Student: What chemical problem does this site on the Ariadne domain-containing protein from Protostomia pose?

The target is: MQKIKNRINNKVMISSGTWIDWQYLLDAAALLAKCRYTLQYTYPYAYHMESGPRKELFEYQQAQLEAEIENLSWKIERAETTDRGDLENQMDIAEKRRSTLLKDFLEV

The starting minibinder is: SNYSEYFKGLKLRNEGEVDLGDGYSLVIRAFDSKERPGKLIFAATVIDPDGNETEIEDYDNYDKLADVALDAIEQAYEIIENQ

Predicted structure:
Amino acid sequence: MQKIKNRINNKVMISSGTWIDWQYLLDAAALLAKCRYTLQYTYPYAYHMESGPRKELFEYQQAQLEAEIENLSWKIERAETTDRGDLENQMDIAEKRRSTLLKDFLEV
Amino acid sequence: SNYSEYFKGLKLRNEGEVDLGDGYSLVIRAFDSKERPGKLIFAATVIDPDGNETEIEDYDNYDKLADVALDAIEQAYEIIENQ
């Protein structure tokens, strides 16, 4: 009963019985999906790139984002035991990788 | 649709919004489940730049917001691509 106070109204109970911030978890999941979406659009582009240092760098950035996606996904699945600062740091890294890759993808 | 009628009269527990870019957003709402006491059911809606709403299927078999959000966002991008 006392867990229904205003603080609880902004949180979701997870399978371990731990409450976490509703919006924070939603933001993390949204970023993960955005990263996967961005990466998916880069594969046809990379396939048609001319072989050379630029393509190698682009594929390296794809591999980095793939690794950051995996790390972010793992932390979200374990949100109840993941340090919030650690998750926030992973979100920042993933967004920077995504933004870098997207900027190269959209370069005119 | 059956989606919006299904949710009529349910107690809203929580609501969150995600910016999808290009003026699109996704709203996810959590309600108490009628069929699974103590559990949640989720409703997801894509909002386009003009404010038109497209409902995504309900999520009555999910226990985690993260799983719902990931699936709903993927479906939202498919909806956006078909616009």

Tutor: The binder has to cover an uneven, mostly helical surface. Target W22, L25 and L26 form a bulky hydrophobic patch, A29, A30 and A33 offer only methyl groups, and Y37 and Y41 combine rings with hydrogen-bonding hydroxyls. All the structures and binding outcomes here are computed, not measured.

Student: Does I28R/L70D outperform the starting design at binding?

Tutor: No, it is predicted to bind far worse. Binder L70 originally rests against target A29, L32 and A33, while binder I28 grazes target W22 and L26. The variant has no reliable pose. Burying charges against these nonpolar groups is probably costly, though either edit could be responsible.

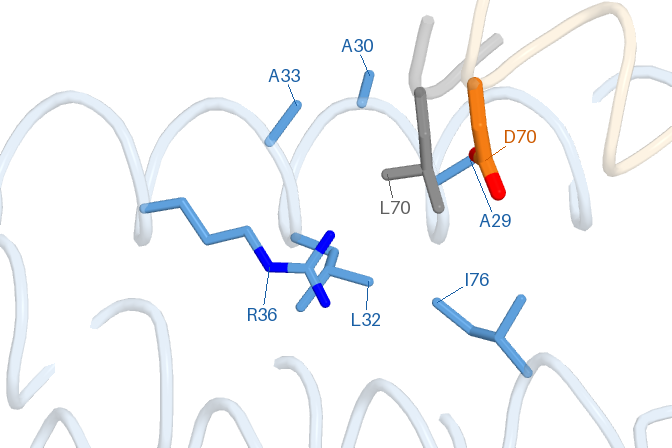
L70D is laid onto the earlier pose near target A29, L32 and A33, with the old side chain gray, the new one orange and target residues blue. The close-ups each come from a single predicted structure, whose polar contacts are dashed; the discussion ignores those that don't recur across predictions.

Student: How does G16L/L70F compare with the start in affinity?

Tutor: Its predicted affinity falls far short. Binder G16, on the first strand, lies just against target W22, Q23 and L26, and L70 sits on the binder's second helix. Both replacements are hydrophobic but larger, so crowding is plausible, although no dependable pose emerges to confirm it.

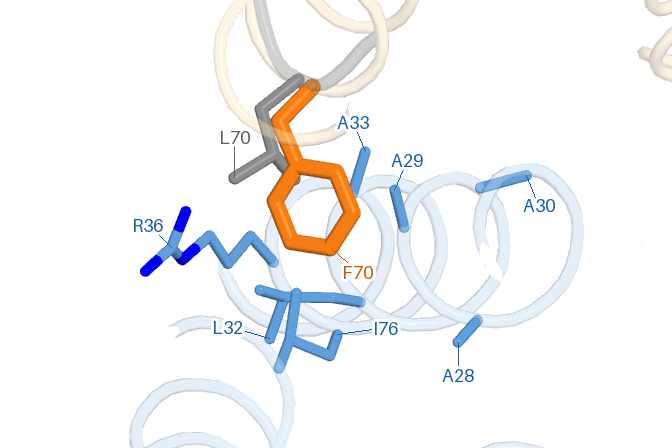
L70F is overlaid on the earlier pose beside target A29, L32 and A33.

Student: Is it true that V18W/L65W would leave binding unaffected?

Tutor: No, binding is expected to drop sharply. In the start, binder V18 meets target L26 and A30, and binder L65 meets target W22, L25 and L26. The variant cannot be placed with confidence. Two indole rings may be too much where smaller aliphatic groups already fit.

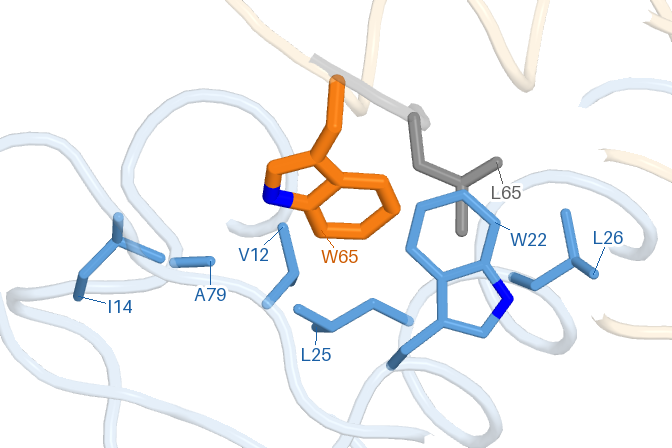
L65W is shown with target W22, L25 and L26.

Student: Does E15Y/G16V/F42Y bind better than the start?

Tutor: No, it underperforms in the prediction. Binder E15 and G16 originally skim target W22, and binder F42, on the third strand, packs against it. Each edit adds bulk around that tryptophan, which may obstruct it, but the new pose is too uncertain to tell.

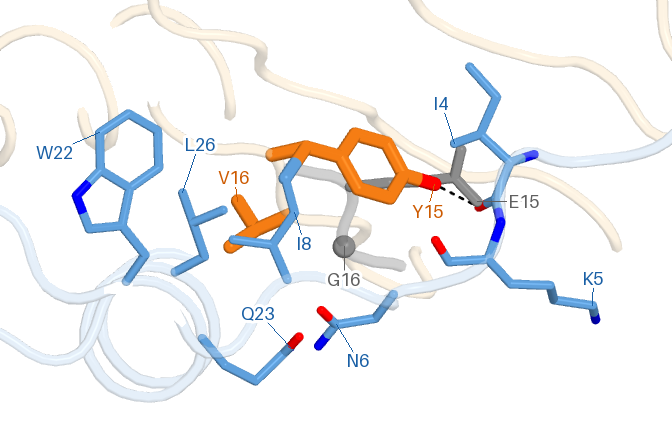
G16V and E15Y appear near target I4, W22, Q23 and L26.

Student: How does K39Y/N61E/I79F compare?

Tutor: It is predicted to bind better and becomes the best design so far. Binder loop positions 39 and 61 and helix position 79 make no steady target contact before or after, yet the pose shifts. Binder I28 gains packing on target W22 as binder A30 and F42 lose it. Binder L65 reaches target V12, binder V18 leaves target A30, and binder D67 approaches the like-charged target E77. The benefit seems indirect, and the contacts do not identify its source.

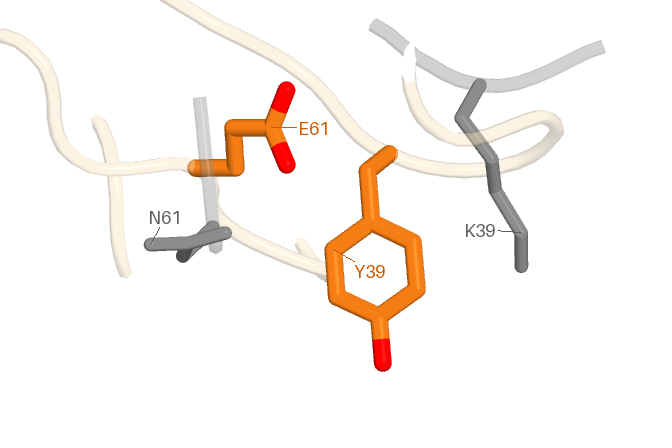
K39Y and N61E are shown with the old binder laid onto the new pose and no target residue close enough to draw.

Student: With those edits carried forward, would R13Y/N14M/K64F leave binding unchanged?

Tutor: No, modelled binding drops. Binder R13, N14 and K64 hydrogen-bond to the target backbone at M13, N9 and E77, respectively, and the edits remove those bonds. Binder M14 packs against target R7, N10 and W22, but the new aromatic rings only brush the target. That packing apparently fails to repay the lost polar contacts.

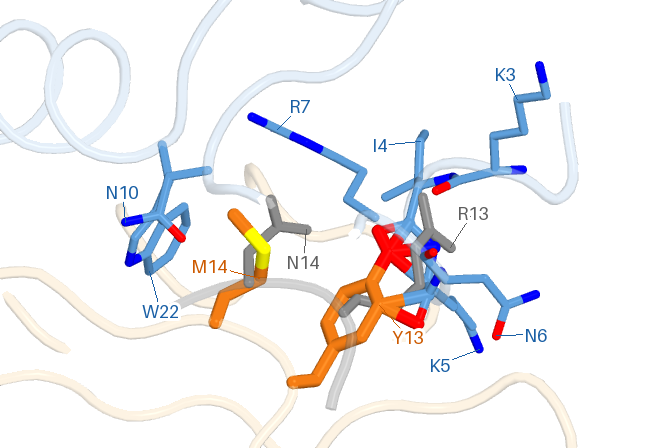
N14M and R13Y are shown with target R7, N10 and W22.

Student: Does Y39K/E61K/F79I outperform the best design so far?

Tutor: No, its computed binding is weaker. It restores two starting residues and puts lysine at binder position 61, all without steady target contact. Binder A30 and F42 return to target W22, while binder A66 loses target I76. These positions seem to influence how the binder sits from a distance.

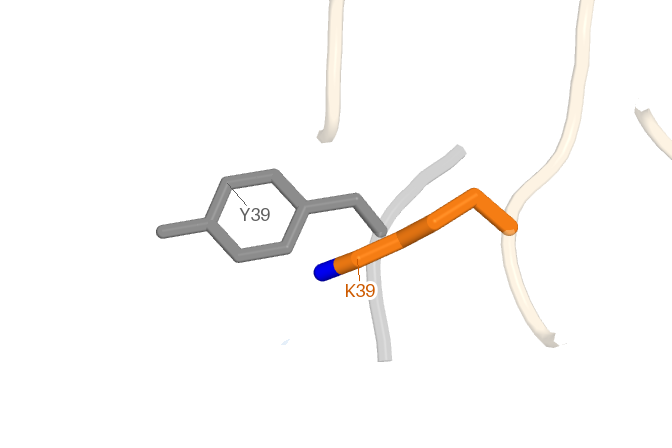
Y39K is shown with no target residue near enough to draw.

Student: Where does G16A/A66L/Y77R stand in affinity?

Tutor: It falls short in the prediction, with a different pose. Binder A16 now packs against target W22, Q23 and L26. Binder position 66 trades target L25 for A29 while keeping I76, and position 77 moves from target A33 to Y37. Extra bulk at 16 or 66 may displace the binder even while creating contacts.

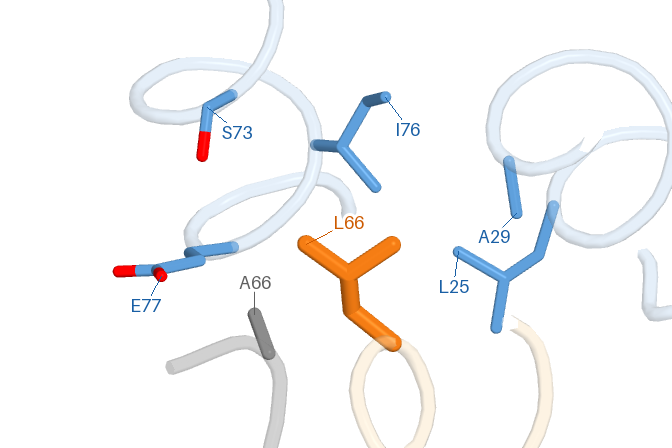
A66L is shown among target L25, A29 and I76.

Student: Is it true that L70V/I73V would leave binding unaffected?

Tutor: Yes, predicted binding is essentially unaffected, and the edits are not kept. Binder V73 retains the isoleucine's contacts with target A29 and A30, while binder position 70 exchanges target A29, I76 and E77 for L32. This stretch of helix appears to tolerate smaller aliphatic side chains.

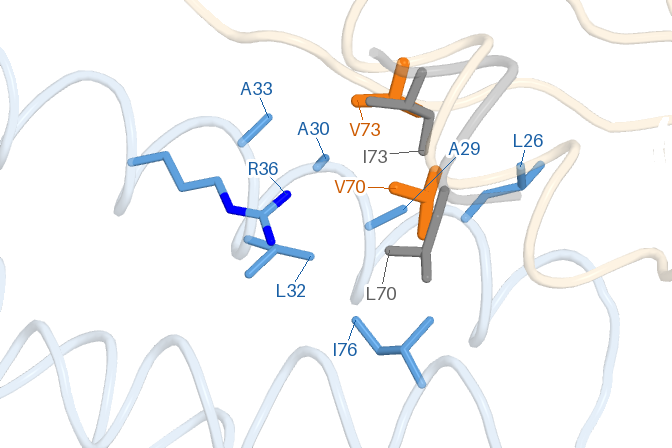
I73V and L70V are shown facing target A29, A30, L32 and I76.

Student: Does E17N/A66L improve binding?

Tutor: No, it is predicted to underperform. Binder position 17 keeps its hydrogen bond to target Q23, made through its own backbone. Binder L66 holds target I76 but loses L25, and as the pose shifts, binder A69 loses target W22 and binder L70 loses target I76. The leucine may act as a wedge, though its effect is not isolated.

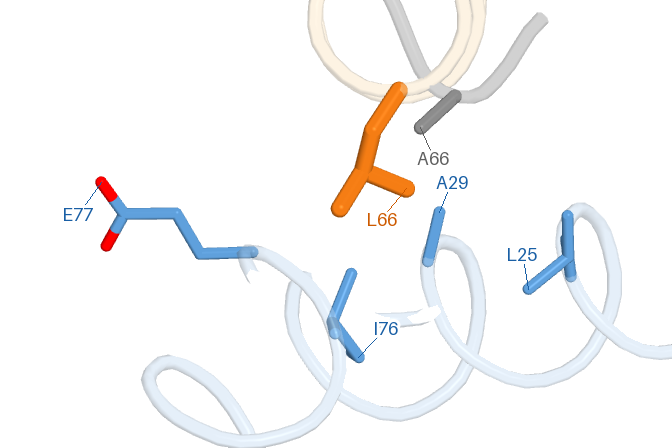
A66L appears near target L25 and I76, with the old binder laid onto the new pose.

Student: How does N14D/I73S compare with the best design so far?

Tutor: It outperforms it in predicted affinity, so both edits are carried forward. Binder D14 stays on target W22 but gives up target V12 and the hydrogen bond to N9. Binder S73 only grazes the target alanines that isoleucine packed against. Meanwhile, binder V18 regains target A30, and binder I28 and A69 gain target L26. A smaller residue at 73 may let its neighbours settle closer, but either edit could supply the gain.

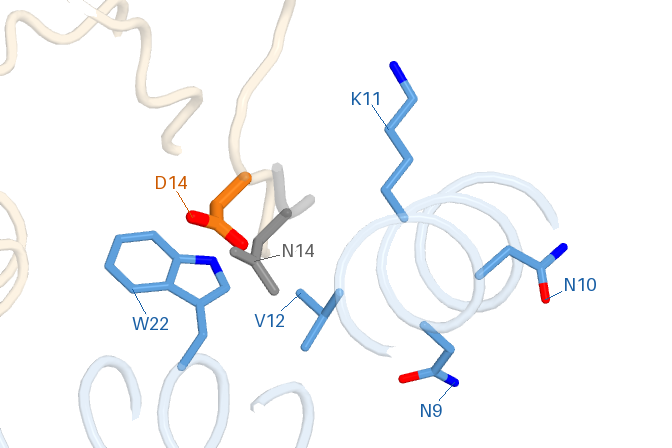
N14D is shown with target N9, V12 and W22.

Student: Would Y39K/K64I/Y77R leave binding as it is?

Tutor: No, expected binding falls steeply, and no trustworthy pose remains. Isoleucine cannot replace the side-chain hydrogen bond from binder K64 to the backbone of target E77. The variant also replaces binder Y77, which lies against target A33, K34 and Y37, and undoes the edit at 39, so several causes are possible.

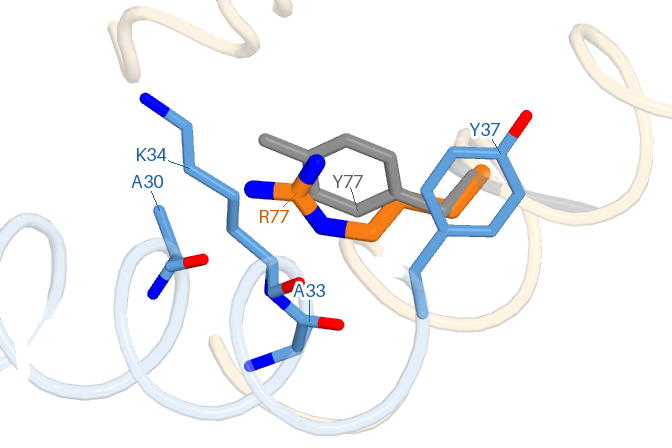
Y77R is laid onto the earlier pose beside target A33, K34 and Y37.

Student: Does K64I/D71A/Y77R beat the best design so far?

Tutor: No, it is predicted to bind far worse, again without a reliable pose. Binder Y39 stays this time, and binder D71 has no steady target contact to lose. Suspicion therefore falls on the shared edits, K64I and Y77R, which these two variants cannot separate.

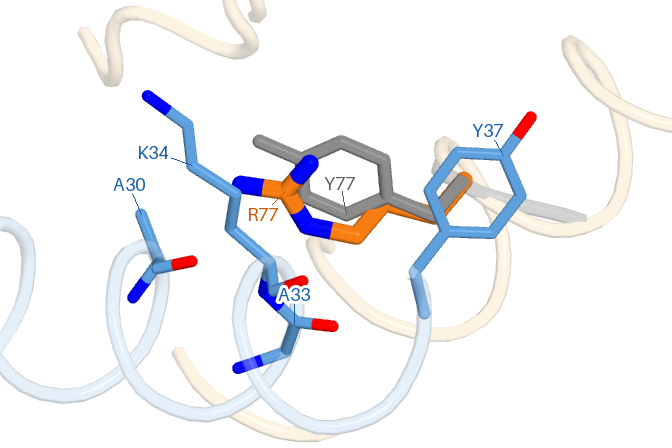
Y77R is overlaid on the earlier pose near target A30, A33, K34 and Y37.

Student: How does D63E/Y77R compare in affinity?

Tutor: It comes out ahead in the prediction, and both edits are kept. Binder R77 preserves the packing on target A33, K34 and Y37, as arginine's long chain and flat tip can do. Binder S73 gains target A29, although binder A69 loses target L26 and binder L70 loses target L32. Binder loop position 63 has no steady contact either way, but may contribute. Since arginine is acceptable here, K64I becomes the likelier cause of the previous two losses.

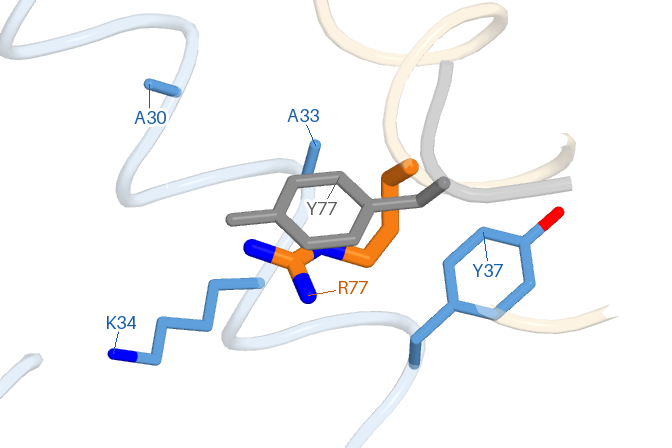
Y77R is shown against target A33, K34 and Y37.

Student: Is it true that K64S/R77K would make no difference?

Tutor: No, computed binding drops greatly, and the pose becomes uncertain. Serine at binder position 64 is probably too short to reach the backbone of target E77. Lysine at 77 keeps the charge but lacks a flat group to lay against target Y37. Either change could matter.

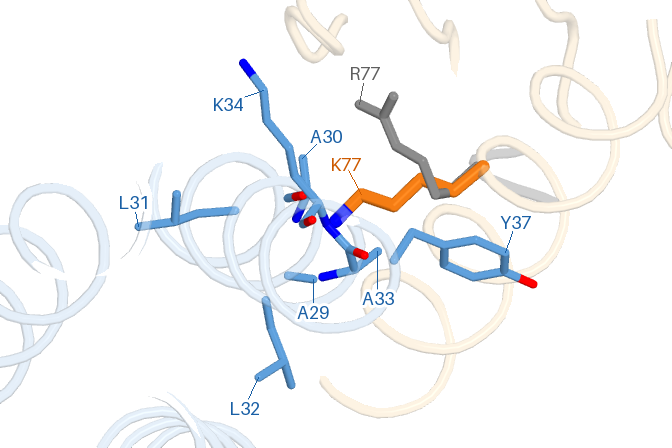
R77K is laid onto the earlier pose near target A33, K34 and Y37.

Student: Does E15I/A66V/E81Y outperform the best design so far?

Tutor: No, predicted binding is far weaker, and the pose shifts. Binder E15 packs on target I4 and makes a backbone hydrogen bond to target W22, whereas I15 makes no steady contact. Binder Y81 still touches target Y41 but loses glutamate's hydrogen bond to it and the packing on target Y37. Binder V66 adds target L25, yet binder V68 loses target W22. Both ends of the interface seem to loosen.

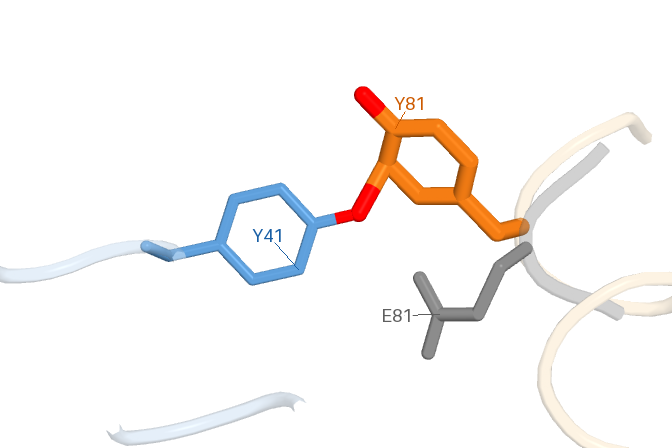
E81Y appears beside target Y41, with the old binder laid onto the new pose.

Student: Which design is best overall?

Tutor: The one carrying N14D/K39Y/N61E/D63E/I73S/Y77R/I79F, which has a confidently modelled interface and is predicted to bind far better than the start.

Its sequence is: SNYSEYFKGLKLRDEGEVDLGDGYSLVIRAFDSKERPGYLIFAATVIDPDGNETEIEDYDEYEKLADVALDASEQAREFIENQ

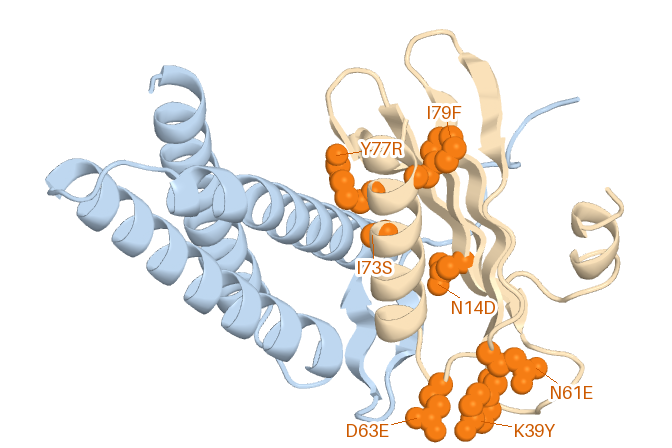
The final complex shows the target in pale blue and the binder in pale orange, with side chains that differ from the start as orange spheres.

Student: What does this target want from a binder?

Tutor: The predictions favor modest nonpolar side chains at the centre. Binder V18, I28, L65, V68 and A69 cover the patch around target W22 and L26, with D14 also against W22. Binder A66 and L70 meet target I76, and a small S73 suits target A29.

Around that centre, they favor backbone hydrogen bonds from binder E15 and E17 to target W22 and Q23, lysine at 64 reaching the target backbone, arginine at 77 along target Y37, and glutamate at 81 bonding to target Y41. Binder Y39, E61 and F79 are favored as a group despite making no steady contact.

They disfavor replacing binder K64, enlarging G16 or A66, placing large aromatics at 18, 65 or 70, and putting charges at 28 and 70. Because every variant combines edits, each of these single-position lessons remains an inference.